An arginine projects from a helix of a winged helix-turn-helix transcriptional regulator from unclassified Chloroflexota, the target here of an antibody Fv. All structures and binding effects below are computed, and none is measured.

Target sequence: MKQLVLDNVAHRVWLGAEEILLTPREFAVLSYLIRYTGRLVTDTELLSVIWGSDDVIGDAALRTVIKRLRRKLGDDPKHPRYITTVWGHGYRFERQIE

Starting antibody: VH: QVQLKESGPGLVAPSQSLSITCTVSGFSFRGYEVNWVRQPPEKGLEWLGMILVFGTKSYNSALKSRLSITKDNSKSQVFLKMNSLQTDDTARYYCAMGTWRVDLQYWGQGTLVTVSA VL: NIMMTQSPSSLAVSAGEKVTMSCKSSQSLSNRYLISPFLAWYQQKPGQSPKLLIYWGYQRASGVPDRFTGSGSGTDFTLTINSVQTEDLAVYYCHQSFIGHTFGGGTKLEIK

Numbering runs sequentially along each chain. Antibody residues are marked heavy or light, and all others are the target's. Each step modifies the baseline, the best design so far.

Could changing heavy tryptophan 100 to isoleucine, light phenylalanine 38 to tyrosine and light glycine 57 to alanine tighten the hold? The tryptophan covers Ala28, Ser31, Tyr32, Val49 and Ile50, the phenylalanine meets Arg35, and the glycine has no steady partner. No, the predicted hold is looser. Light Tyr38 still meets Arg35, but heavy Ile100 reaches only Tyr32 and Val49, probably too small for this broad patch.

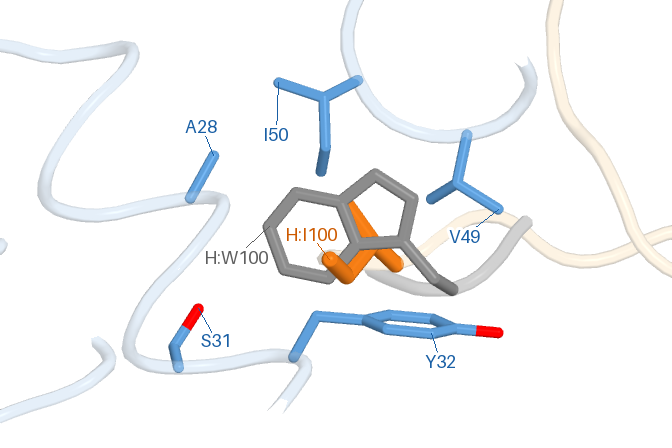
Heavy tryptophan 100 (gray) to isoleucine (orange), with target Ser31, Tyr32, Val49 and Ile50 (blue). Throughout, dashed lines are the polar contacts of just the one model drawn; the discussion ignores those that don't recur across predictions.

Could heavy leucine 52 to phenylalanine, heavy phenylalanine 54 to glycine and light leucine 34 to isoleucine cost some grip? These residues respectively graze Glu45, cover Thr44 and Ser48, and touch Leu6 and Ile34. No, the modelled grip tightens, making this the baseline. Heavy Phe52 lies against Tyr36 and Arg39, heavy Glu33 hydrogen-bonds to Tyr36, and light Ile34 keeps the leucine's partners. A ring may be better placed at heavy 52 than at 54.

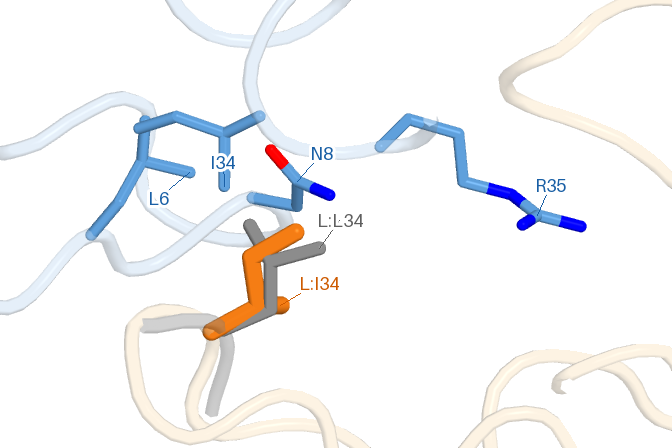
Light leucine 34 to isoleucine, with target Leu6 and Ile34.

Would heavy threonine 56 to aspartate, heavy tryptophan 100 to tyrosine and light isoleucine 35 to leucine leave binding unaffected? The threonine skims Arg39, the tryptophan now also reaches Arg35 and Tyr36, and the isoleucine flanks Val5 and Asp7. No, predicted binding rises, and all three carry forward. Heavy Tyr100 preserves most of the ring's contacts, and light Leu35 keeps the isoleucine's. New salt bridges may help: heavy Asp56 pairs with Arg39, despite nearby Glu45, and heavy Asp103 with Arg35.

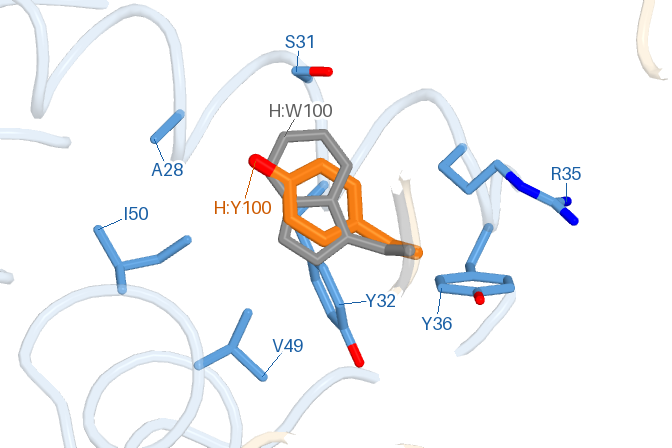
Heavy tryptophan 100 to tyrosine, with target Tyr32, Arg35, Tyr36 and Val49.

Stronger, weaker or no change: where do heavy glutamate 33 to phenylalanine, light asparagine 31 to phenylalanine and light serine 97 to lysine belong? The originals hydrogen-bond to Tyr36, Ile34 and Arg35, respectively. The prediction is a weaker binder. Both rings find contacts but forfeit the hydrogen bonds. Light Lys97 brings positive charge beside Arg35, plausibly a liability, and heavy Asp103 loses its salt bridge.

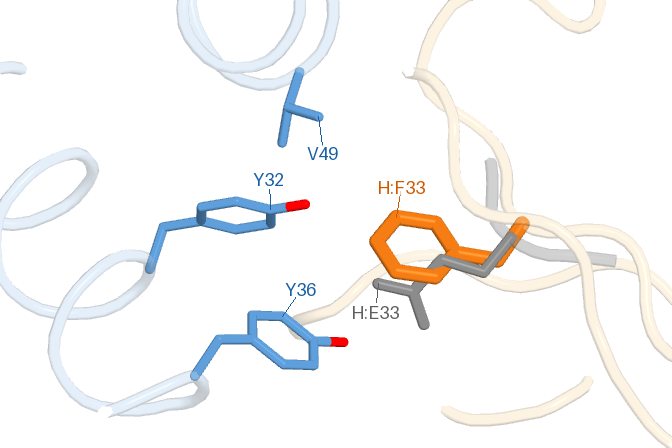
Heavy glutamate 33 to phenylalanine, with target Tyr32 and Tyr36.

What happens with heavy valine 53 to proline, heavy tyrosine 100 to phenylalanine, light glutamine 59 to isoleucine and light phenylalanine 98 to leucine? In order, they touch Glu45 and Val49, the Tyr32 patch, Val9 and, faintly, Arg35. Computed binding is roughly unchanged, so the baseline stays. Heavy Phe100 gives up Arg35 and Tyr36 but adds Ile50, and the others keep their partners. The ring seems to matter more than its hydroxyl.

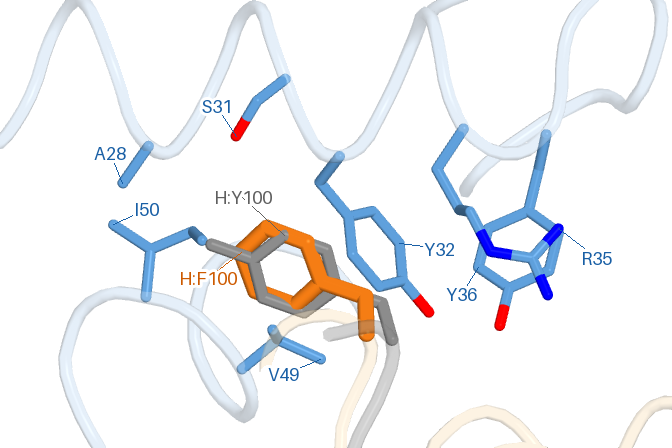
Heavy tyrosine 100 to phenylalanine, with target Tyr32, Tyr36, Val49 and Ile50.

Could heavy glycine 54 to methionine, heavy arginine 101 to glutamate and light leucine 35 to isoleucine strengthen the hold? The glycine brushes Glu45, the arginine hydrogen-bonds to His11, and the leucine's backbone pairs with Leu6. No, the hold is expected to loosen. Both bonds survive and heavy Met54 meets Thr44 and Glu45, but heavy Glu33 and Asp103 lose contacts. Bulk at heavy 54 may unsettle the fit.

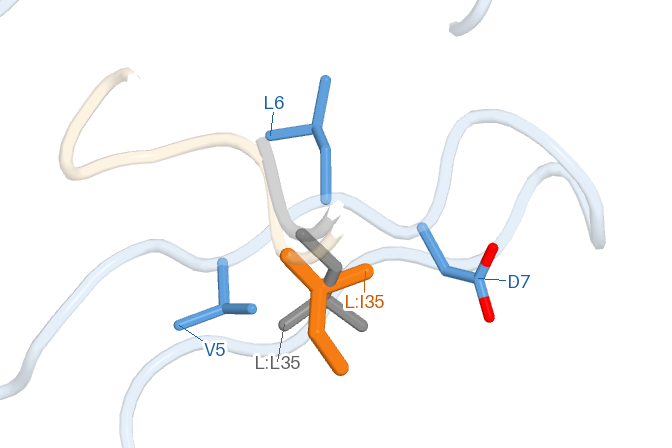
Light leucine 35 to isoleucine, with target Val5, Leu6 and Asp7.

Could heavy phenylalanine 52 to valine, heavy tyrosine 100 to valine, light asparagine 31 to phenylalanine and light arginine 32 to histidine cost grip? The heavy rings flank Tyr36, while the light residues bond to Ile34 and Gln3. Yes, the predicted grip loosens sharply. Neither valine reaches Tyr36, and light Phe31 and His32 drop those bonds. Stripping away both rings probably leaves the helical face poorly covered.

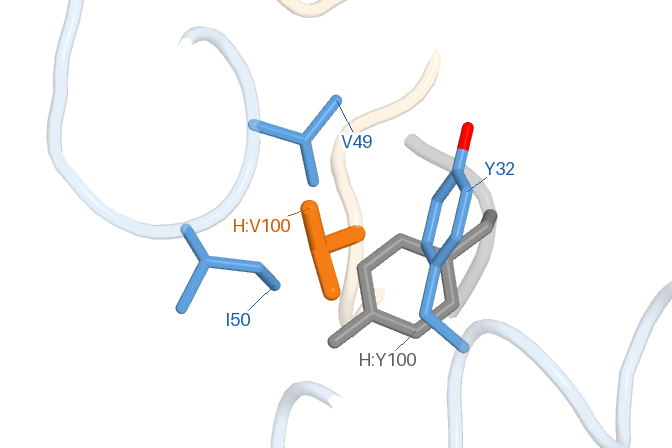
Heavy tyrosine 100 to valine, the old binder laid onto the new pose, with target Tyr32, Val49 and Ile50.

Is binding indifferent to heavy lysine 57 to threonine, light asparagine 31 to serine and light glutamine 59 to asparagine? The lysine has no lasting contact, the asparagine bonds to Ile34's backbone, and the glutamine touches Val9. Yes, modelled binding is essentially unaffected, and the baseline stands. The Ile34 bond and heavy Asp103's salt bridge vanish and the Val9 contact fades, so these appear dispensable.

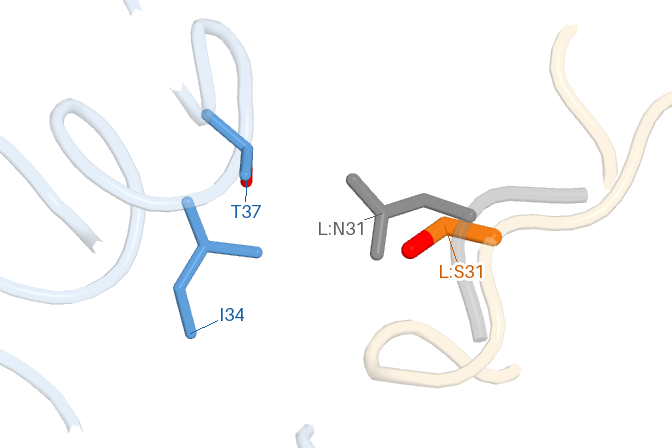
Light asparagine 31 to serine, with target Ile34 and Thr37.

Which bin fits heavy glycine 31 to serine, heavy arginine 101 to glutamate, light tyrosine 33 to asparagine and light glutamine 59 to asparagine: stronger, weaker or no change? These respectively skim Ser48, bond to His11, nestle among Leu4, Ile34, Phe93 and Gln96, and touch Val9. No change is predicted, and none is kept. Heavy Ser31 bonds to Ser48 as the His11 and Val9 contacts fade. Light Asn33 retains the tyrosine's backbone pairing with Leu6 and bonds to Leu4, perhaps offsetting the missing ring.

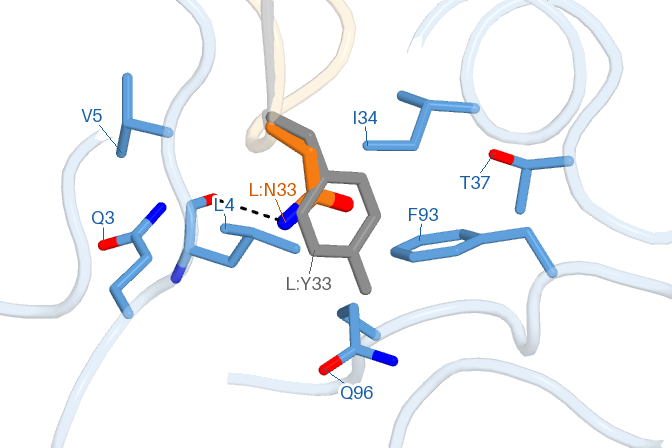
Light tyrosine 33 to asparagine, with target Leu4, Ile34 and Phe93.

What follows from light leucine 29 to valine, asparagine 31 to serine, leucine 35 to isoleucine and serine 36 to glutamate? The first has no steady partner, the next two bond to Ile34 and Leu6, and the serine grazes Val9. Predicted binding improves, and all four enter the baseline. Light Ile35 adds side-chain contact with Leu6. Light Glu36 hydrogen-bonds to the backbone of Asn8 and Val9, which likely outweighs repulsion from Asp7, and heavy Arg101 switches from His11 to Asn8.

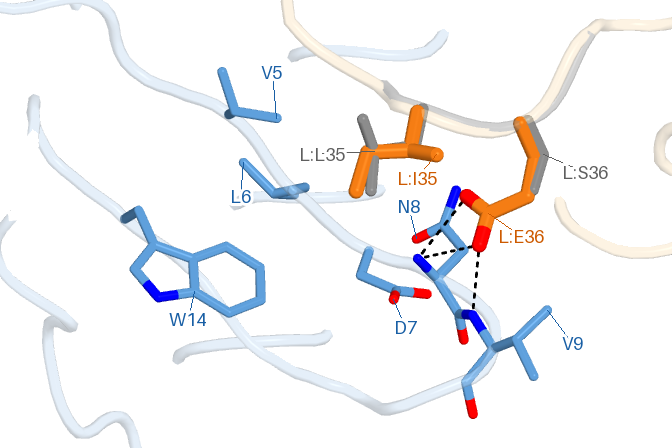
Light leucine 35 to isoleucine and serine 36 to glutamate, with target Leu6, Asp7, Asn8 and Val9.

Could heavy arginine 101 to lysine, with light tyrosine 33 to threonine, phenylalanine 38 to tyrosine and serine 97 to methionine, give a firmer hold? The arginine bonds to Asn8, the tyrosine touches Leu4, Ile34 and Phe93, and the other two meet Arg35. No, the computed hold slackens. Heavy Lys101 loses Asn8, light Thr33 misses Phe93, and light Met97 retains only a backbone bond to Arg35. These losses may add up.

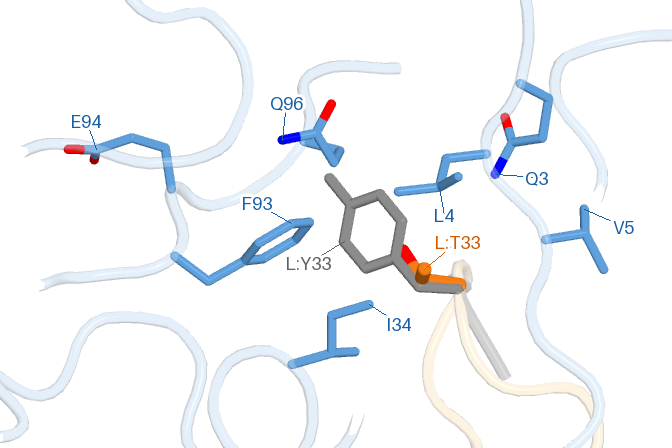
Light tyrosine 33 to threonine, with target Leu4, Ile34 and Phe93.

Could heavy glycine 54 and aspartate 56 each to phenylalanine, with light arginine 32 to leucine and glutamate 36 to tyrosine, weaken the grip? The glycine skims Glu45, while the charged residues engage Arg39, Glu98 and the Asn8–Val9 backbone, respectively. Yes, the predicted grip is far looser. The new rings find contacts, but those salt bridges and backbone bonds disappear. Heavy Phe52 also leaves Tyr36 and Arg39, possibly crowded out by its neighbours.

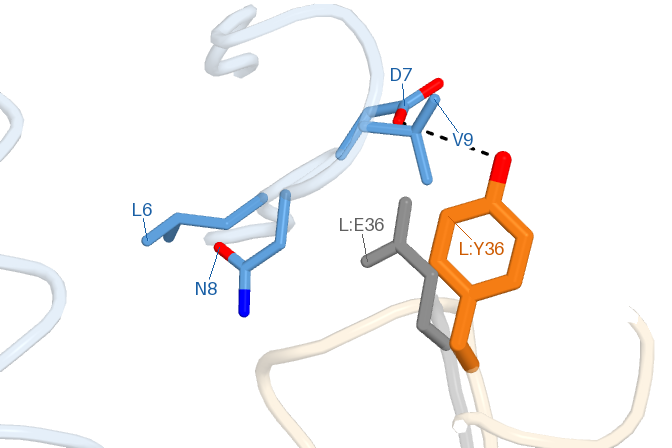
Light glutamate 36 to tyrosine, with target Asp7, Asn8 and Val9.

Would binding be untouched by heavy phenylalanine 52 and tyrosine 100 each to leucine, with light tryptophan 56 to phenylalanine and serine 97 to lysine? The heavy rings flank Tyr36, the tryptophan covers Asn8 and Val9, and the serine bonds to Arg35. No, modelled binding drops. Heavy Leu52 keeps its contacts, but heavy Leu100 misses Tyr36 and Val49, and light Phe56 misses Val9. Thinner coverage and light Lys97's charge beside Arg35 are likely causes.

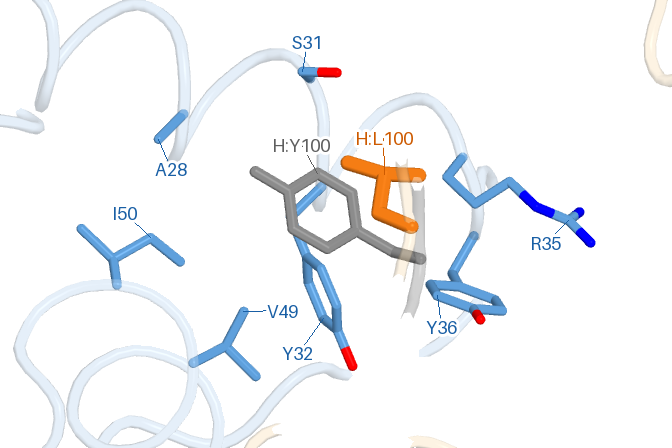
Heavy tyrosine 100 to leucine, with target Tyr32, Tyr36 and Val49.

Do heavy aspartate 103 to glutamate, light tyrosine 33 to asparagine and light phenylalanine 38 to serine sort as stronger, weaker or no change? The aspartate and phenylalanine meet Arg35, and the tyrosine lies beside Leu4. The prediction is no change, leaving the baseline in place. Heavy Glu103 maintains the salt bridge, and light Asn33 again bonds to Leu4. Light Ser38 loses Arg35, suggesting that ring contributes little.

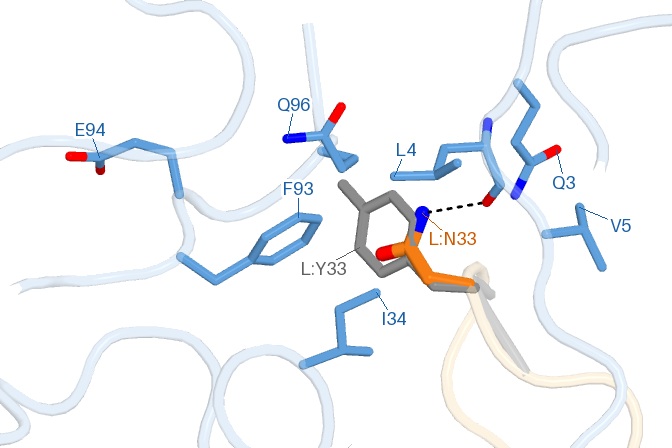
Light tyrosine 33 to asparagine, with target Leu4, Ile34 and Phe93.

What comes of heavy arginine 30 to asparagine, heavy aspartate 56 to valine and light tyrosine 33 to asparagine? The arginine brushes the region around Ser48, the aspartate pairs with Arg39, and the tyrosine adjoins Leu4. Computed binding hardly moves, and the baseline remains. The asparagines bond to Ser48 and Leu4. Heavy Val56 sheds both the salt bridge and the repulsion from Glu45, which may cancel.

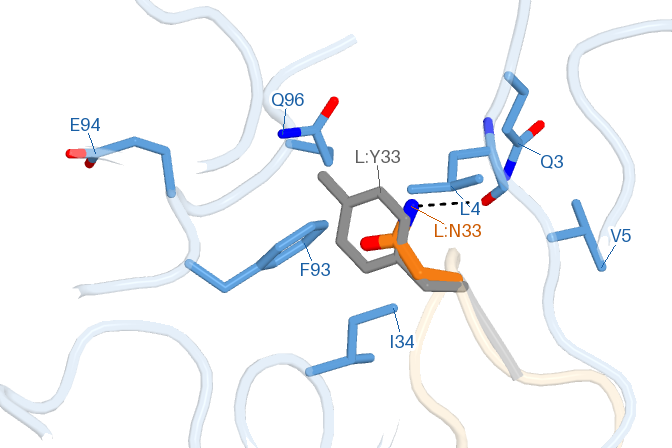
Light tyrosine 33 to asparagine, with target Leu4, Ile34 and Gln96.

Could heavy arginine 101 to isoleucine, light tyrosine 33 to glutamate and light serine 97 to leucine tighten the hold? They engage Asn8, the Leu4–Phe93 patch and Arg35, respectively. No, the predicted hold stays similar, and none is adopted. Heavy Ile101 loses Asn8 and light Leu97 keeps only its backbone bond, so those side-chain bonds seem optional. Light Glu33 preserves the tyrosine's contacts.

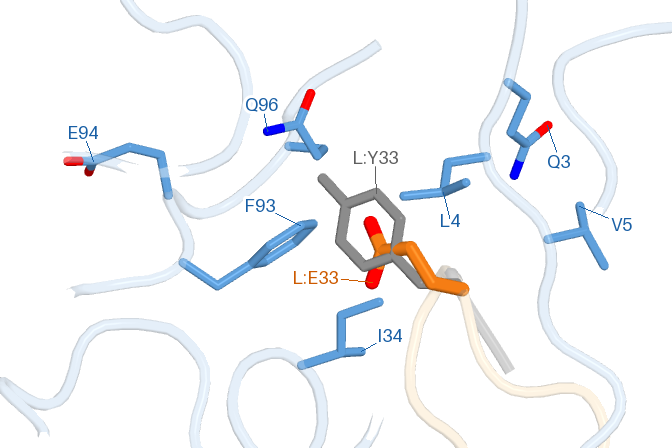
Light tyrosine 33 to glutamate, with target Leu4, Ile34 and Phe93.

The best design comes from the tenth step and is predicted to bind far better than the start, with a confidently modelled interface: VH: QVQLKESGPGLVAPSQSLSITCTVSGFSFRGYEVNWVRQPPEKGLEWLGMIFVGGDKSYNSALKSRLSITKDNSKSQVFLKMNSLQTDDTARYYCAMGTYRVDLQYWGQGTLVTVSA VL: NIMMTQSPSSLAVSAGEKVTMSCKSSQSVSSRYIIEPFLAWYQQKPGQSPKLLIYWGYQRASGVPDRFTGSGSGTDFTLTINSVQTEDLAVYYCHQSFIGHTFGGGTKLEIK

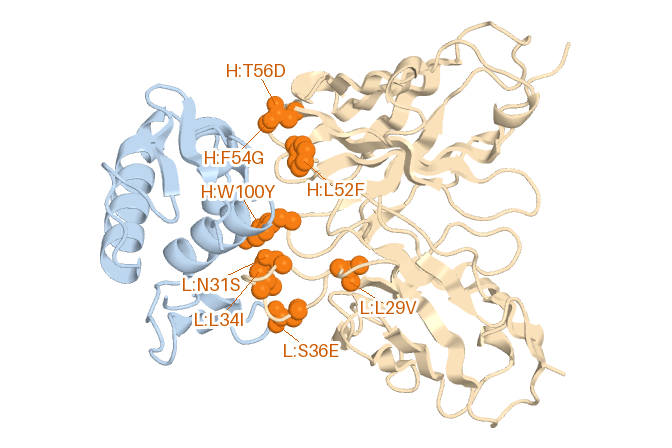
The final complex, target pale blue and binder pale orange, with side chains differing from the start as orange spheres.

On this target's helical face, the predictions favor an aromatic ring at heavy 100 over Tyr32 and Val49, phenylalanine at heavy 52 against Tyr36 and Arg39, and glycine at heavy 54. Heavy Glu33 supplies a hydrogen bond to Tyr36. Acids at heavy 56 and 103 complement the target's arginines, though either salt bridge seems expendable.

Along the target's strand, they favor backbone pairing of light 33 and 35 with Leu6, isoleucine or leucine at light 35, and glutamate at light 36 for the Asn8–Val9 backbone. Light 33 tolerates asparagine or glutamate. Since changes always come in groups, individual credit remains inferred, but the predictions argue against aliphatic residues at heavy 100, bulk at heavy 54, phenylalanine at light 31 and lysine at light 97 beside Arg35.